Designing an antibody Fv against a GIY-YIG nuclease family protein

The target is a GIY-YIG nuclease family protein from Bacteroidia bacterium: MGWLYILYSKKADRFYIGSTAYPVEQRLRKHLTNHRGYTSRFKDWVIAYKELYGTYNEARKREMELKRSKDR

The starting Fv, numbered sequentially along each chain: VH: DVQLVESGGGLVQPGGSLRLSCTVSGISLSSFSTTWVRQAPGKGLEYIGYINTAGRTQYADSVKGRFTISKDTSKNTVYLQMNSLRAEDTAVYYCARSDIFQQGLDLWGQGTLVTVSS VL: DIQMTQSPSTLSASVGDRVTITCQSSQNTDGYNFLSWYQQKPGKAPKLLIYWADRLQSGVPSRFSGSGSGTEFTLTISSLQPDDFATYYCAGGYSVNSLTFGQGTKLEIK

Co-folded model of the target and the binder:
């Protein structure tokens, strides 16, 4: 199983797109505690969207599609 | 200008089938998810289902197993195949653009009426 | 399943009034501020007004505002205009891909 997820920070007014084989809430905690990651600069990240896929590779494929379609 | 236009509505008998189309212009269907929403006469809005840019679908329980959403990106068109129609499926059917970043249905078609009656 | 309950079902008000419509969800989930508000006039498709509970959609007049979190959300029109006669719907869920609409609130002029 795999999850596609989107985080949003109101302070940054930015989205972060990711994928994980683990619960998205667990992955969010790692984002908030990671000193070197883009998401660690703000502590108000929330899960804006999550979607379950049959495999991690399917979720990662979707992540890459969304990152390529970045015009907003 | 970006537009969604529904078509294919009409009168059909209970137990029958009908296919609706949602033709998108001004933007590629490959960049957005499409959601179907219906509204029975004099009633509120009801979510039906969606198809995302990768072709993954989900459906409301009221239509699961009877309705199928598909798309043809070469025609920039989303389809709603409705089978085993019932009187309670009588409604105006809308397609709408889903935006998972904004979490809203920010562009809607004009709707197409489906009437299921003996 | 998440249920969305709007109140009131019908509201009569005069031009210039401040109008508030509420939407209550049956469940409180993390990040539930995804709630959106729609305006629908007779014979027309719905129009998105507010997303993320309090963000104004482009082209929507600033007299519209949204607020709330958790299980209770409001749509406010600060000074009602004739063009605001319509039925209003909230919609929420865990994502835009799994929405539930409220039953609607019909706003009528007195």
């Amino acid at each position: 199983m795999g999850w596609l997820y989107i985080l949003y920070s109101k302070k940054a007014d930015r989205f972060y797109i990711g994928s994980t084989a683990y619960p998205v809430e667990q992955r969010l905690r790692k984002h908030l505690t990671n000193h070197r990651g883009y998401t660690s600069r703000f502590k108000d990240w929330v899960i804006a969207y999550k979607e379950l896929y049959g495999t991690y590779n399917e979720a990662r494929k979707r992540e890459m599609e969304l990152k390529r379609s970045k015009d907003r | 200008d970006v537009q969604l236009v529904e078509s294919g509505g009409g009168l059909v008998q209970p137990g029958g089938s009908l296919r609706l189309s949602c033709t998108v212009s001004g933007i590629s269907l490959s960049s957005f998810s499409t959601t179907w929403v219906r509204q029975a006469p004099g009633k509120g809005l009801e979510y039906i289902g969606y198809i995302n840019t990768a072709g993954r679908t989900q459906y409301a329980d009221s239509v699961k197993g009877r309705f199928t959403i598909s798309k043809d990106t070469s025609k920039n068109t989303v389809y709603l195949q409705m089978n085993s129609l019932r009187a309670e499926d009588t409604a105006v059917y809308y397609c709408a653009r889903s935006d998972i970043f904004q979490q809203g249905l920010d562009l809607w078609g004009q709707g197409t009426l489906v009437t299921v009656s003996s | 399943d998440i249920q969305m309950t709007q109140s009131p079902s019908t509201l009569s008000a005069s031009v210039g009034d401040r109008v508030t419509i509420t939407c209550q969800s049956s469940q409180n989930t993390d990040g539930y501020n995804f709630l959106s508000w729609y305006q629908q006039k007779p014979g027309k498709a719905p129009k998105l007004l507010i997303y993320w509970a309090d963000r104004l959609q482009s082209g929507v007049p600033s007299r519209f505002s949204g607020s709330g979190s958790g299980t209770e959300f409001t749509l406010t029109i600060s000074s009602l205009q004739p063009d605001d006669f319509a039925t209003y719907y909230c919609a929420g869920g865990y994502s835009v891909n799994s929405l539930t609409f409220g039953q609607g609130t019909k706003l009528e002029i007195k």

All structures and binding outcomes here are computed predictions, not measurements.

What does VH T53->M, in CDR-H2, do to the starting design?

Prediction: The candidate ranks lower. Threonine hydrogen-bonds to target R62, a bond methionine's side chain cannot replace. No reliable pose emerges for the mutant, so the cause is uncertain. The starting design remains the running best.

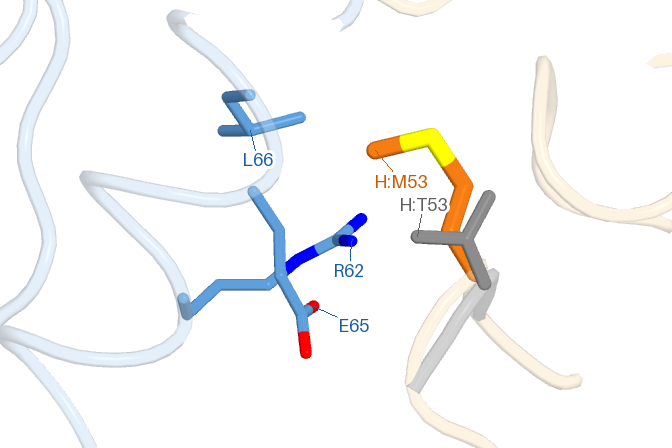
VH T53->M laid onto the earlier pose near target R62, E65 and L66, with the old side chain gray, the new one orange and target residues blue. The close-ups each come from a single predicted structure, whose polar contacts are dashed; the text follows the consensus of the predictions, so the two can differ.

How does the neighboring mutation VH N52->Y fare?

Prediction: It is expected to enhance affinity and becomes the running best. Asparagine only grazes target E51, Y53 and R62, whereas tyrosine packs against Y49 and E51, suggesting that the ring fills unused space over this strand. The pose also shifts: VH Q103 gains packing on target A48, VH Y50 loses its hydrogen bond to E51, and VH R56 and VL S95 lose packing on Y53 and Y49, respectively.

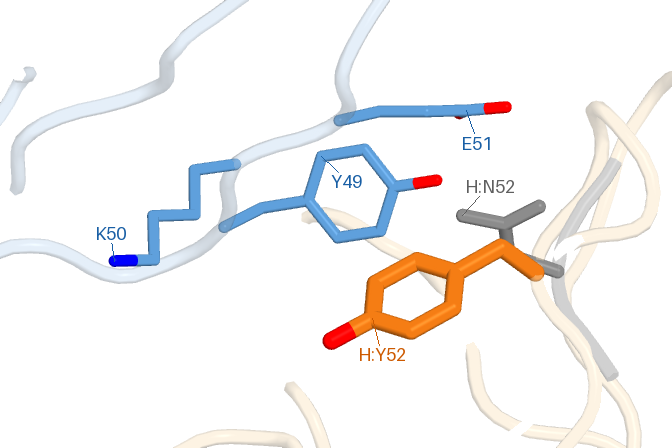
VH N52->Y near target Y49, K50 and E51, with the old binder laid onto the new pose.

With VH Y52 in place, what is the effect of VH T53->I?

Prediction: Predicted binding is essentially unchanged, and threonine stays. In the shifted pose it hydrogen-bonds to target E51. Isoleucine bonds to E51 through its backbone, so the hydroxyl appears dispensable.

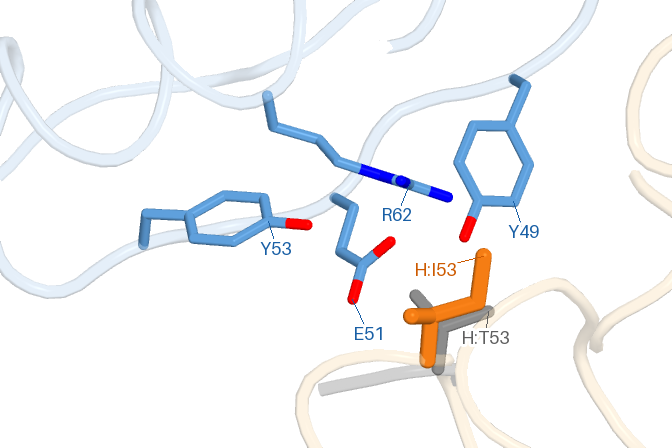
VH T53->I near target Y49, E51, Y53 and R62.

What happens when VH T53->M is made on this running best?

Prediction: The mutation is predicted to improve binding and is carried forward. Methionine trades the hydrogen bond to target E51 for packing on Y49 and R62. Its long, flexible side chain plausibly spans strand and helix as isoleucine cannot. The same mutation ranked lower before VH Y52 shifted the pose, so its value depends on context.

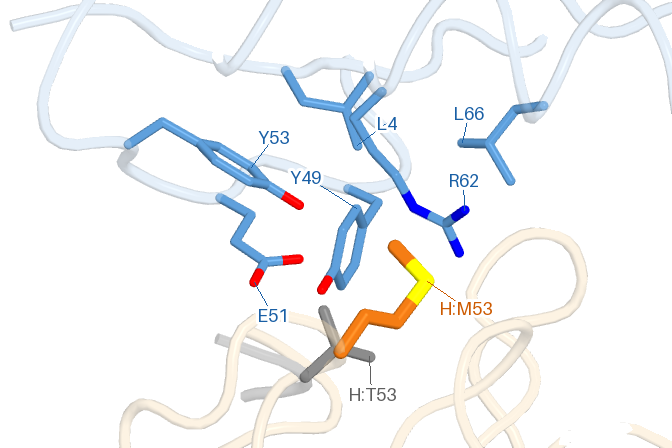
VH T53->M near target L4, Y49, E51, Y53, R62 and L66.

How does VH Y50->F + VH F101->V, in CDR-H2 and CDR-H3, compare?

Prediction: Predicted binding is reduced, and neither mutation is kept. Either ring at VH 50 hardly reaches target Y49. VH F101 covers target I6, F15, I17 and K70, while valine retains only F15 and K70. Nearby contacts reshuffle, with VH M53 leaving target Y49 and VL V96 meeting it. Lost hydrophobic coverage is a plausible cause, though neither mutation is tested alone.

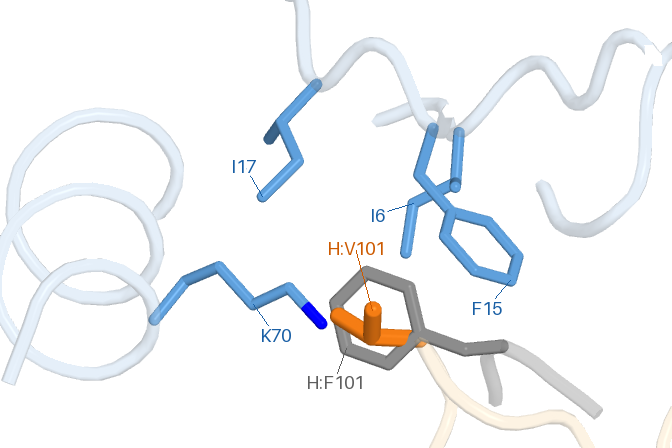
VH F101->V near target I6, F15, I17 and K70.

What follows from VH M53->N + VL W52->F, the latter in CDR-L2?

Prediction: The pair is expected to reduce affinity and is dropped. Asparagine makes a backbone hydrogen bond to target E51 but lacks methionine's packing on Y49 and R62. The smaller VL ring lies on target Y8 and F15 instead of V46 and A48. New packing by VL F34 and V96 apparently does not compensate, and either mutation could be responsible.

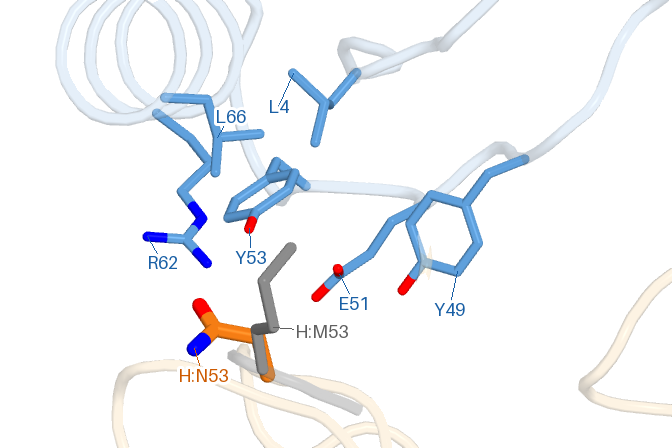
VH M53->N near target L4, Y49, E51, Y53, R62 and L66.

Where does VH M53->Y + VH I100->V, the latter in CDR-H3, rank?

Prediction: It ranks lower, so the running best stands. Tyrosine keeps the packing on target R62 and adds a backbone hydrogen bond to E51, but loses Y49. Valine, one carbon shorter than isoleucine, holds target I6 and Y49 but misses L66. VH S30 also loses its backbone bond to target R62. Contact with the helix thins, which may matter, but the two mutations cannot be separated.

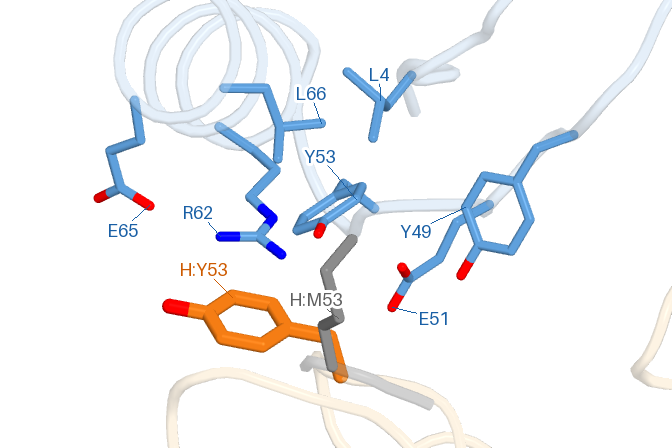
VH M53->Y near target L4, Y49, E51, Y53, R62, E65 and L66.

What about VH S33->P + VL R55->K, in CDR-H1 and CDR-L2?

Prediction: Predicted binding is improved, and both mutations enter the running best. Serine scarcely meets target Y49, whereas proline packs against it, a pairing that suits aromatic rings. Lysine keeps arginine's salt bridge to target D13 but drops the hydrogen bond to Y8. VH M53 gains a backbone bond to target E51, and VL F34 and V96 gain packing on A48 and Y49, respectively. This candidate alone cannot assign the credit.

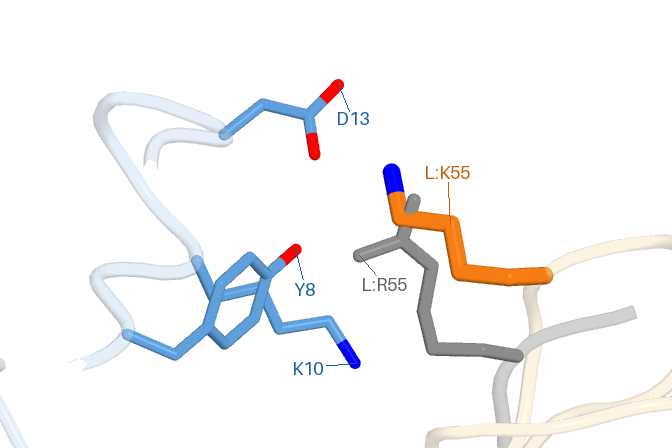
VL R55->K near target Y8, K10 and D13.

How does VH Y52->Q affect the design?

Prediction: It ranks about level, and tyrosine is retained. Glutamine still packs on target E51, and replaces the ring's packing on Y49 with hydrogen bonds to Y49 and the K50 backbone. Well-placed polar contacts can apparently stand in for aromatic packing here.

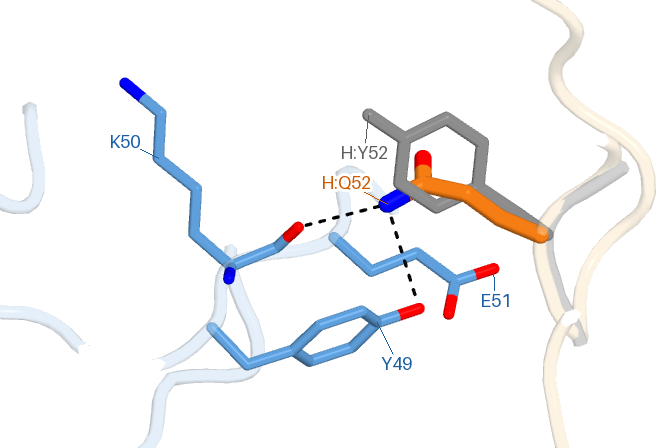
VH Y52->Q near target Y49, K50 and E51.

What does VH I100->N do?

Prediction: It is predicted to impair binding severely and is discarded. Isoleucine packs among target I6, Y49 and L66, while asparagine loses all three and merely brushes F15 and K70. A polar amide is probably costly to bury in this hydrophobic patch. VH R56 also loses its packing on target L52, and new contacts from VH M53 and A54 do not rescue the candidate.

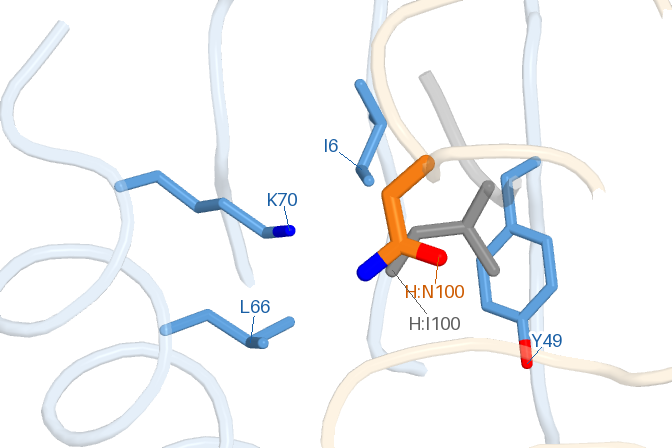
VH I100->N near target I6, Y49, L66 and K70.

What is the result of the reversion VL K55->R?

Prediction: Predicted binding is about the same, so lysine stays. Arginine regains the hydrogen bond to target Y8 but here lacks lysine's salt bridge to D13. Since either residue serves, the earlier paired gain probably comes mainly from VH P33.

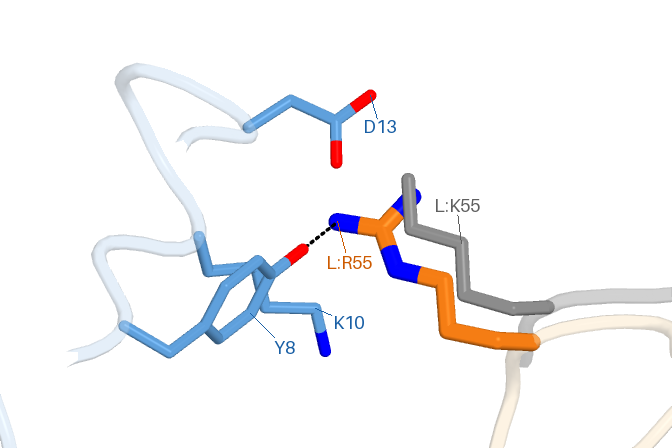
VL K55->R near target Y8, K10 and D13.

How does VL G31->A, in CDR-L1, fare?

Prediction: The ranking hardly moves, and glycine remains. Both residues only skim target V46, so the added methyl group seems to find little to pack against.

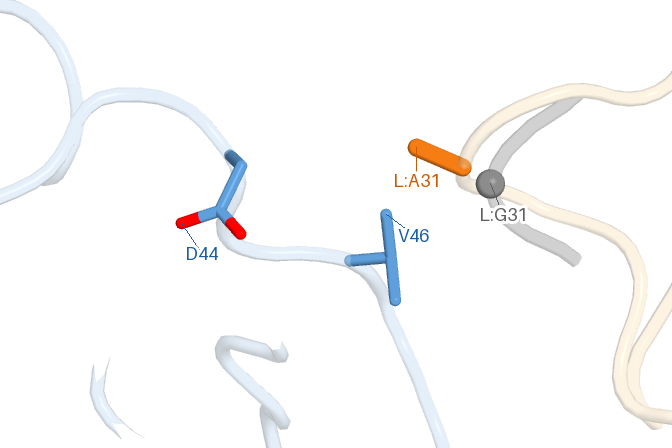
VL G31->A near target D44 and V46.

What is the effect of VH S31->D, in CDR-H1?

Prediction: Predicted binding is effectively unchanged, and the mutation is not kept. Serine makes only glancing contact with target R62, while aspartate forms a salt bridge to it. The cost of stripping water from both charges may cancel their attraction.

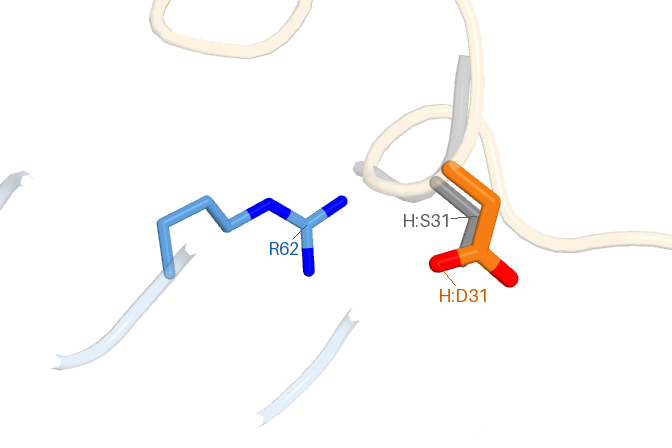
VH S31->D near target R62.

What happens with VL F34->I, in CDR-L1?

Prediction: The candidate ranks alongside the running best, which keeps phenylalanine. The ring packs on target A48, whereas isoleucine makes no lasting target contact. VH M53 meanwhile gains packing on target E51. Either that compensates or the ring's contact contributes little.

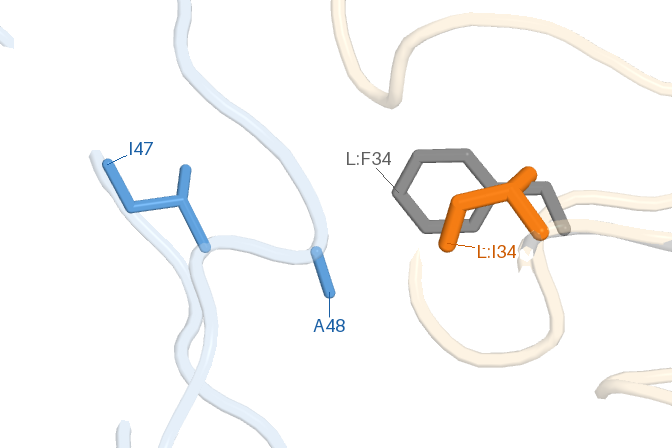
VL F34->I near target I47 and A48.

How does VH A54->Y, in CDR-H2, compare?

Prediction: It is expected to reduce affinity, and alanine is retained. Both residues make a backbone hydrogen bond to target E51 and pack on target Y53. Tyrosine adds a hydrogen bond to E58, while VL F34 loses its packing on target A48. These contacts do not clearly explain the drop.

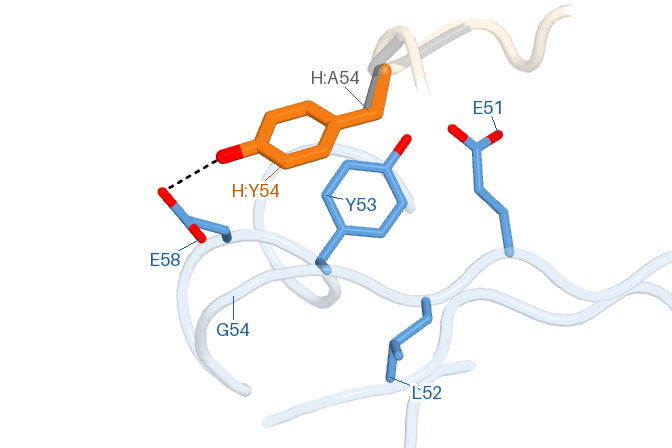
VH A54->Y near target E51, L52, Y53, G54 and E58.

What does VH Y52->H do?

Prediction: It is predicted to impair binding and is set aside. Histidine keeps the packing on target E51 but hydrogen-bonds to Y49 instead of packing on it, and VH M53 gains packing on E51. Histidine has neither tyrosine's packing on Y49 nor glutamine's extra bond to the target K50 backbone, which may explain why it trails both.

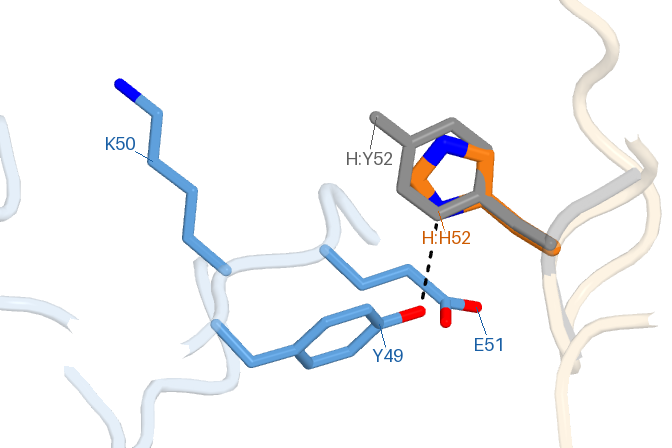
VH Y52->H near target Y49, K50 and E51.

The overall best design carries VH S33->P + VH N52->Y + VH T53->M + VL R55->K. It ranks far higher than the start, and its predicted interface is moderately confident.

Its sequence is: VH: DVQLVESGGGLVQPGGSLRLSCTVSGISLSSFPTTWVRQAPGKGLEYIGYIYMAGRTQYADSVKGRFTISKDTSKNTVYLQMNSLRAEDTAVYYCARSDIFQQGLDLWGQGTLVTVSS VL: DIQMTQSPSTLSASVGDRVTITCQSSQNTDGYNFLSWYQQKPGKAPKLLIYWADKLQSGVPSRFSGSGSGTEFTLTISSLQPDDFATYYCAGGYSVNSLTFGQGTKLEIK

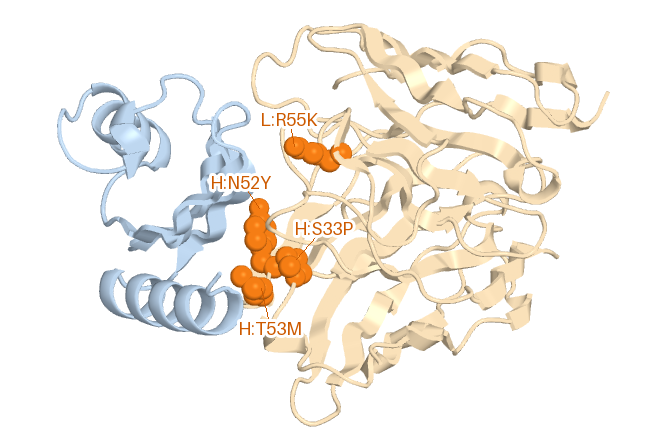
The final complex, with the target pale blue, the binder pale orange and side chains that differ from the start as orange spheres.

Against this target, the predictions favor close packing around Y49, supplied by proline at VH 33, tyrosine at VH 52 and methionine at VH 53, with VL V96 alongside. Glutamine does about as well at VH 52, and methionine at VH 53 helps only after VH N52->Y shifts the pose. Target E51 takes backbone hydrogen bonds from VH 53 and 54, where alanine is preferred to tyrosine.

The predictions also favor hydrophobic side chains in CDR-H3, above all isoleucine at VH 100 against target I6, Y49 and L66. VH F101 covers target I6, F15, I17 and K70, and VL W52 covers Y8, V46 and A48. Shrinking any of these three ranks lower, though only in paired mutations. VL D54 pairs with target K10, and either lysine or arginine serves at VL 55 near target Y8 and D13.

The clearest thing to avoid is a polar residue such as asparagine at VH 100, followed by histidine at VH 52 and tyrosine at VH 54. Added polar contacts to target R62 or E58 bring no predicted gain.